# Shaping an antibody against Alba

How does one antibody surface accommodate charged side chains, exposed backbone and a partly nonpolar helix? Each asks for different chemistry, and all occur at this site on Alba, a DNA/RNA-binding protein from Methanoculleus marisnigri.

Here is the target: MIKDNTVFVGNKPVMNYVLAVVTQFNNGAEEVAIKARGKAISRAVDTAEIALNRFLANVDKKEIFTSTEMIDTDTGKTNVSSIEIVLTHAK

And here is our starting Fv: VH: EVQLVQSGAEVKKPGASVKVSCKASGYTFTSYYMHWVRQAPGQGLEWIGGIDPKDGKTVYRRKFQGRVTMTADTSTSTVYMELSSLRSEDTAVYYCARDIDWQGLDVWGQGTLVTVSS VL: DVQVTQSPSSLSASVGDRVTITCRSSQSDLLFLLLSDLSWYLHKPGKAPQLLIYEDDLRASGVPDRFSGSGSGTDFTLTISSLQPEDFATYYCMQTFSSRHTFGQGTKVEIK

Predicted complex (target, then binder):
């Protein structure tokens, strides 16, 4: 899903993603999505939790979606997990 | 193996439209964004836009807004790009490319030459 | 849209040379500095572009370790530590931010 307020978590320091989430809410976003695959999932969860527990007072909804995708590799098919964490600001 | 296979070359007159297809295989089609990139003769690469095949939502580079339409058919794992009101400067090789969550274009189609001439 | 400038536009080099290509973005706001990603591509005539580097400095699968990316924010560098015959090509950076991609104008690396 293409959204203006989506943070795709990769290998940057976790605080880059945390500050980006906080900045988007401070700029008036009502909803921010945090997405990751594979090993980056742990960092995505950390991003959401740090943002909620240390920076955001008025986020009242956290929805978590997971899925599995399959890709062909040199050694055959493999599964990759993905996550989307949607934080919604209460008004 | 992950593959993107595009439709064949097209020759068009100015003012016409062209629709190029890109068929994906070897991966979960709806889990990756698909983008279109072109290269005019003697020029560099130019990003046109992208589509999320899961829900059909698109983003276009502003210069193409109003002339480009991208669609996805999940039943055939195929993305389409239609460019209308063609001009001679639209002559280019058009590529589809799969995106790693807005981090890079890891798999590319073979390219489709579109020639616009009077 | 973000303006992305590569330097140089072309260069001539010999096999074994160390080659450095730079990429500079016009935007420097906070979200851009925090979230933008840079990737590097190799492109030869008649072939599709090939991803070399993504997320600023990560080497794509199958790419030799003579290719490395560095930099952050608005300034990035691709380095080829020892140029090989197959490395004569045109190289592009691509800046990614806010659901948009922007290519640099390209750097042609030619045999001296």

Numbering runs sequentially along each chain. Antibody residues are labelled heavy or light, and all other numbered residues belong to Alba. Every structure and binding effect here comes from computation rather than experiment. We compare each design with the parent, the best design so far.

## Heavy p.Thr28Leu/p.Asp55His, light p.Glu55Gln

Predicted binding is weaker. Heavy Thr28 hydrogen-bonds to the Met70 backbone, whereas leucine finds no lasting partner. Light Gln55 loses the glutamate's bond to the Asn11 backbone. Heavy His55 gains a bond to Met1, apparently too little compensation, so we keep the starting design.

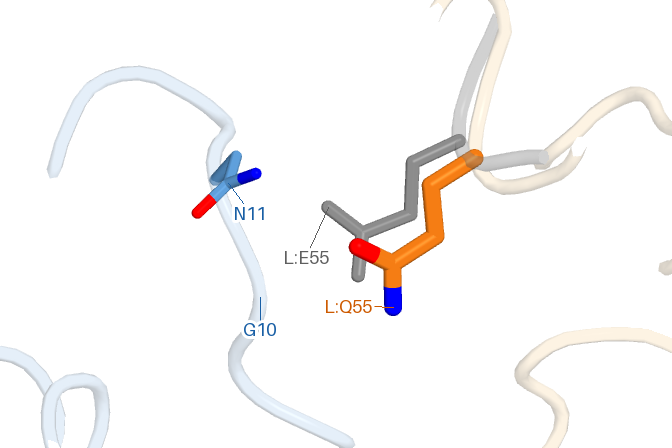
Light p.Glu55Gln near Gly10 and Asn11, with the old side chain gray, the new orange and target residues blue. In every panel, a dashed line is a polar contact in that particular model; a bond that most other predictions lack is treated as absent in the text.

## Heavy p.Tyr27Ile/p.Tyr33Trp, light p.Asp56Glu

This design probably comes out behind in the prediction, and the parent stays. Light Glu56 preserves the salt bridge to Lys12, but the pose shifts. Heavy position 27 stops resting against Ile71, and heavy position 33, despite its larger ring, loses Ile2 and Phe8.

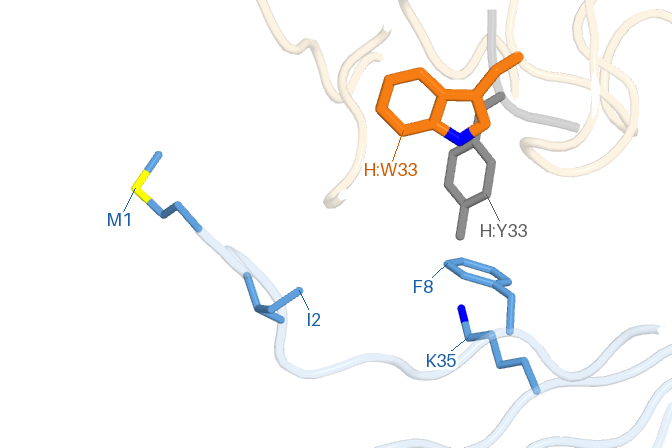
Heavy p.Tyr33Trp with Alba's Met1, Ile2, Phe8 and Lys35.

## Heavy p.Tyr33Val/p.Asp99Phe/p.Trp102Arg, light p.Asp56Asn

These mutations are expected to reduce affinity, and we discard them. Where tryptophan lies against Ile2 and Phe8, heavy Arg102 bonds to the Phe8 backbone but brings positive charge near Lys12. Light Asn56 also gives up the salt bridge to that lysine, so electrostatics plausibly contributes.

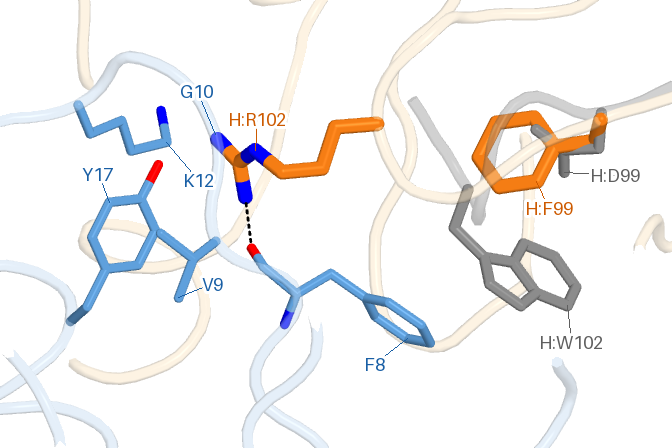
Heavy p.Trp102Arg/p.Asp99Phe with Phe8, Lys12 and Tyr17, the parent overlaid on the new pose.

## Heavy p.Tyr33Asp/p.Lys57Glu, light p.Ser98Arg

Predicted affinity is higher, and this design becomes the parent. Light Ser98 has no stable partner, but the longer arginine hydrogen-bonds to Gln24 on the helix. Heavy Asp33 surrenders the tyrosine's packing on Ile2 and Phe8, while heavy Glu57 only grazes Met1. The arginine offers an attractive explanation, although this design cannot isolate it.

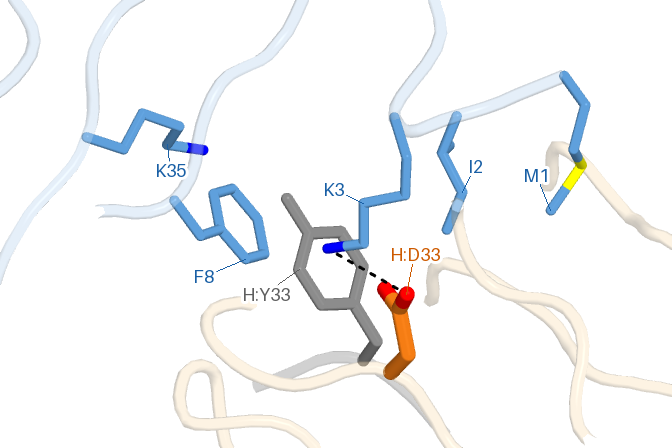
Heavy p.Tyr33Asp with Alba's Met1, Ile2 and Phe8.

## Heavy p.Val59Phe, light p.Asp37Tyr

Predicted binding is essentially unchanged, so the parent stands. Light position 37 trades its Lys12 salt bridge for packing there and hydrogen bonds to Tyr17 and the Phe8 and Gly10 backbones. Heavy position 59 moves from Met1 to Lys3. Gains and losses may simply cancel.

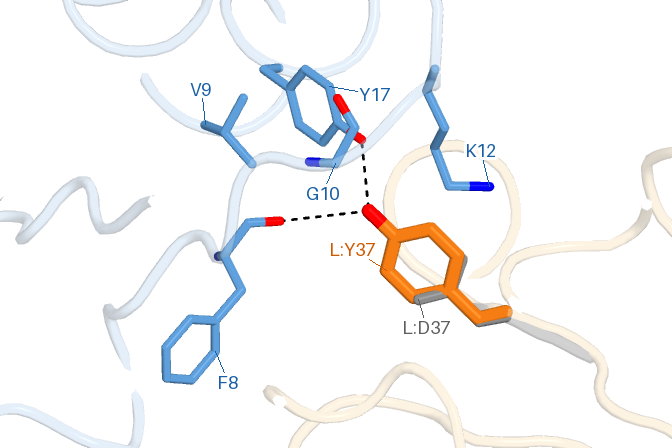
Light p.Asp37Tyr among Phe8, Gly10, Lys12 and Tyr17.

## Heavy p.Asp33Val/p.Gln103Arg, light p.Arg98Gln

The predicted effect is negative, and nothing carries forward. Light Gln98 lies against Asp4 but lacks the Gln24 bond, perhaps for want of reach. Heavy Val33 picks up Met1 and heavy Arg103 stays peripheral, while hydrogen bonds to Asp72 disappear elsewhere.

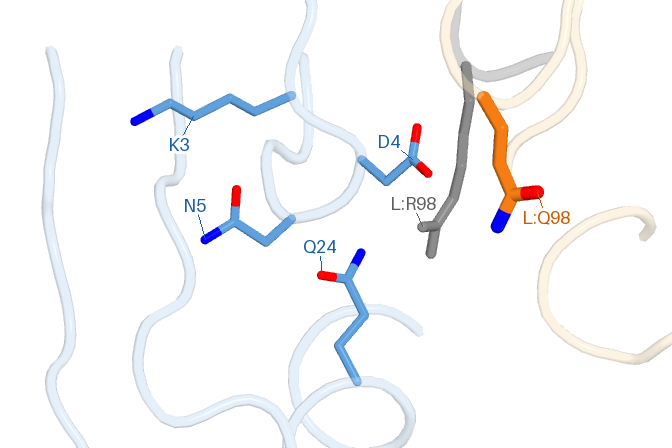
Light p.Arg98Gln with Alba's Asp4 and Gln24.

## Heavy p.Thr28Met, light p.Ser36Arg/p.Arg98Leu

Predicted affinity is lower, so we retain the parent. Light Leu98 cannot reproduce the side-chain bond to Gln24, and heavy Met28 exchanges hydrogen bonds to Met70 for packing. Light Arg36 bonds to Lys12 through its backbone but puts like charges together. Any of these could contribute.

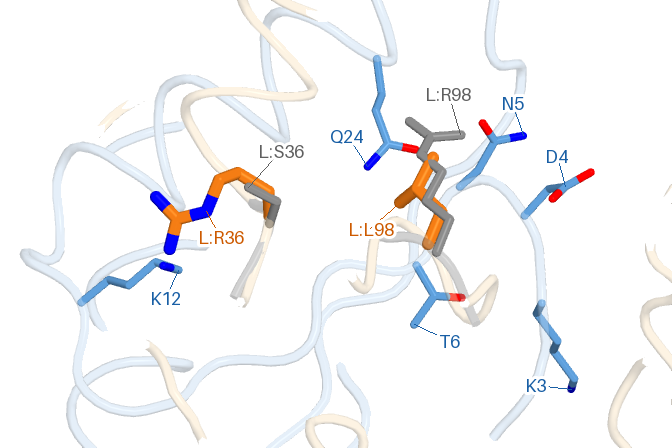
Light p.Arg98Leu/p.Ser36Arg with Thr6, Lys12 and Gln24.

## Heavy p.Gly26Met/p.Tyr32Trp

This pair comes out about level in the prediction and is not adopted. Heavy Trp32 keeps the tyrosine's contact with Arg37 and adds Ile71. Heavy Met26 meets Lys77 but loses the glycine's backbone bond to Asp72, possibly offsetting the extra packing.

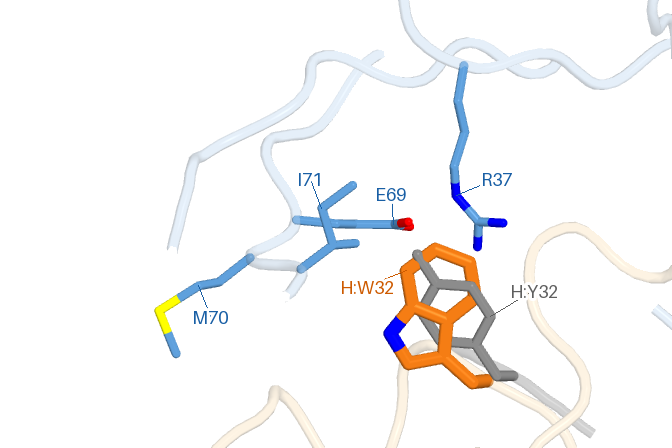
Heavy p.Tyr32Trp with Arg37, Glu69, Met70 and Ile71.

## Heavy p.Gly26Asn/p.Asp101Gly, light p.Arg98Asp/p.Ser99Glu

Here predicted binding is weaker, and the parent remains. Heavy Gly101 removes the salt bridge to Arg37 and the packing against Phe8. Light Asp98 abandons Gln24 and sits near the similarly charged Asp4. Light Glu99 makes additional contacts with Alba's N-terminus, which seem insufficient to compensate.

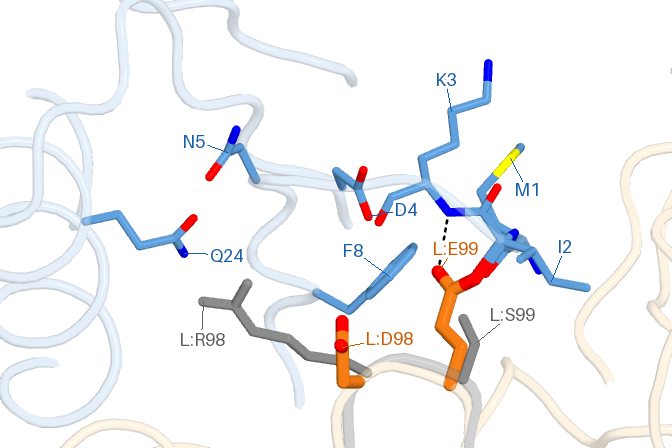
Light p.Ser99Glu/p.Arg98Asp with Ile2, Lys3, Asp4 and Gln24.

## Heavy p.Val59Lys, light p.Ser36Glu/p.Glu55Gln

The predicted effect is roughly neutral, so we leave these behind. Heavy Lys59 gains a salt bridge to Asp4, light Glu36 gains one to Lys12, and light Gln55 retains the Asn11 bond. Lost bonds to Met70 and Asp72, or the cost of stripping water from charges, may absorb the benefit.

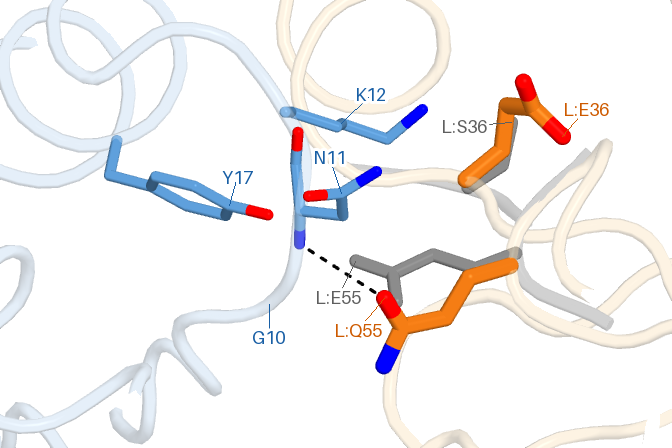
Light p.Glu55Gln/p.Ser36Glu with Gly10, Asn11, Lys12 and Tyr17.

## Heavy p.Trp102Gly, light p.Asp37Asn

Together these are expected to enhance affinity, giving us a new parent. By now heavy Trp102 only brushes Arg37, so glycine sacrifices little contact. Light Asn37 holds Lys12 by a hydrogen bond instead of a salt bridge, and light Arg98 adds a bond to the Asp4 backbone. Removing bulk might let the loops settle, but we cannot credit either mutation alone.

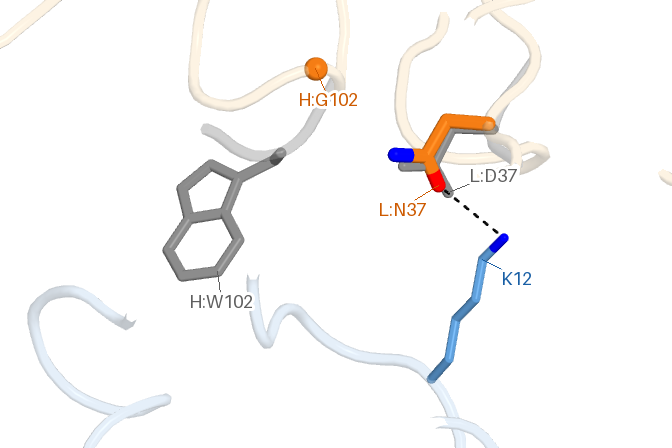
Heavy p.Trp102Gly and light p.Asp37Asn with Lys12, the earlier parent overlaid on the new pose.

## Heavy p.Gln103Met, light p.His101Gln

Predicted affinity hardly moves, and the parent stays. Heavy Met103 rests against Gly10, which glutamine merely skims, while light position 101 has no persistent contact before or after.

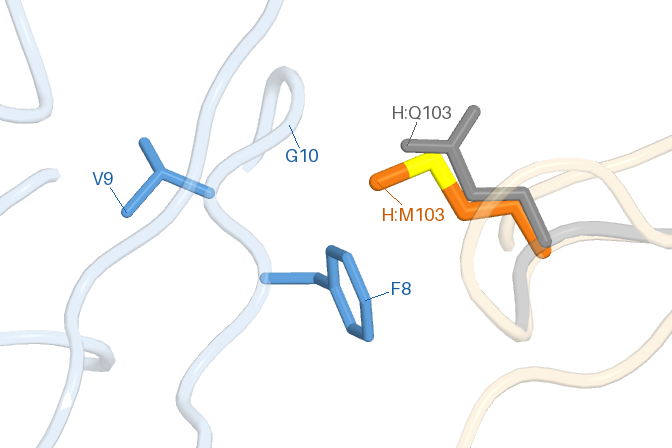
Heavy p.Gln103Met near Phe8, Val9 and Gly10.

## Heavy p.Gly50Ile, light p.Leu31His/p.Asp56Tyr

This design falls far behind in the prediction and is dropped. Light Leu31 covers Ala20, Thr23 and Gln24; histidine keeps only Thr23, adding a bond to Asn27. Light Tyr56 touches Lys12 without pairing its charge. Heavy Ile50 packs against Ile2, but heavy Thr28 loses its Met70 bonds. Disturbing several anchors together may explain the large loss.

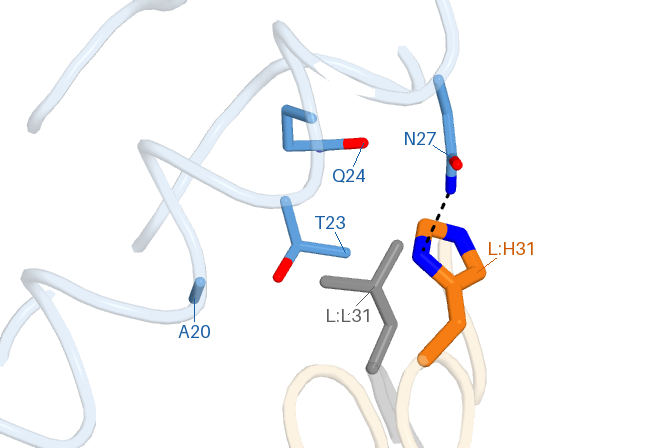
Light p.Leu31His with Ala20, Thr23, Gln24 and Asn27.

## Heavy p.Ile100Leu/p.Gln103Met, light p.Asp29Ser/p.Leu38Val

Predicted binding is slightly stronger, and we keep these mutations. Heavy Met103 only grazes Phe8, Val9 and Gly10, and the other positions lack stable contacts before and after. Light Glu55 gains packing against Lys12, but the contacts do not really explain this small improvement.

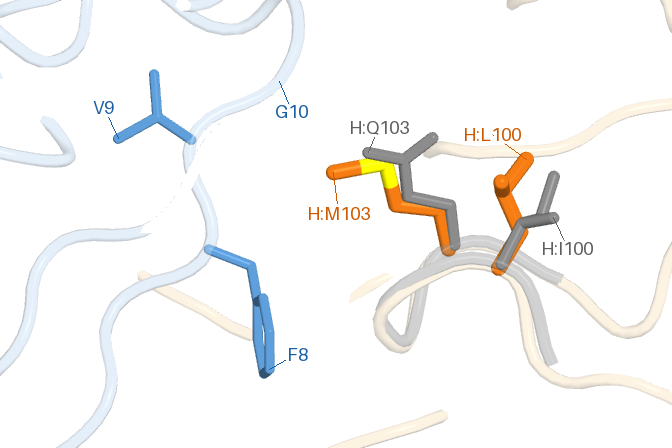
Heavy p.Gln103Met/p.Ile100Leu with Phe8, Val9 and Gly10.

## What Alba asks of a binder

That last design is the best overall, far ahead of the start in the prediction. It carries heavy p.Tyr33Asp/p.Lys57Glu/p.Ile100Leu/p.Trp102Gly/p.Gln103Met and light p.Asp29Ser/p.Asp37Asn/p.Leu38Val/p.Ser98Arg.

Its sequence is: VH: EVQLVQSGAEVKKPGASVKVSCKASGYTFTSYDMHWVRQAPGQGLEWIGGIDPKDGETVYRRKFQGRVTMTADTSTSTVYMELSSLRSEDTAVYYCARDLDGMGLDVWGQGTLVTVSS VL: DVQVTQSPSSLSASVGDRVTITCRSSQSSLLFLLLSNVSWYLHKPGKAPQLLIYEDDLRASGVPDRFSGSGSGTDFTLTISSLQPEDFATYYCMQTFRSRHTFGQGTKVEIK

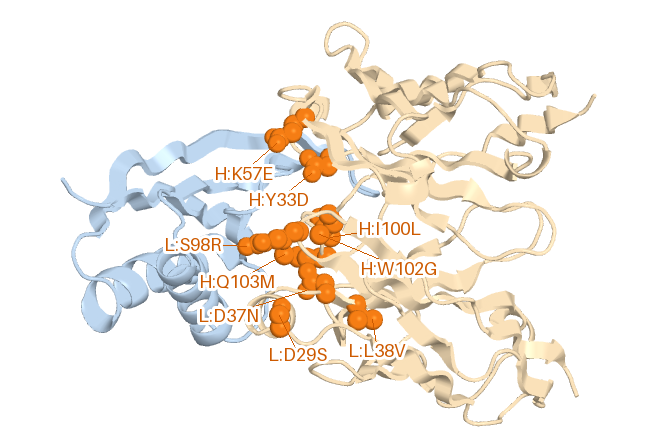
The final complex, with Alba pale blue, the antibody pale orange and mutated side chains as orange spheres.

Because mutations arrive in groups, our lessons are inferences. On the light chain, the predictions favor leucines at 31, 34 and 35 against the helix, and arginine at 98 reaching Gln24 and Asp4. Around Lys12 they favor light Asp56 as a charge partner, while light position 37 can be a neutral hydrogen-bonding residue.

On the heavy chain, they favor Thr28 of the antibody along the Met70 backbone, an acid at 101 facing Alba's Arg37 and, alongside light Asn37, glycine at heavy 102.

The predictions argue against positive charge beside Lys12, negative charge beside Asp4, and large nonpolar replacements for heavy Thr28. Above all, they favor preserving these anchors, since new contacts gained at their expense repeatedly bring no predicted benefit.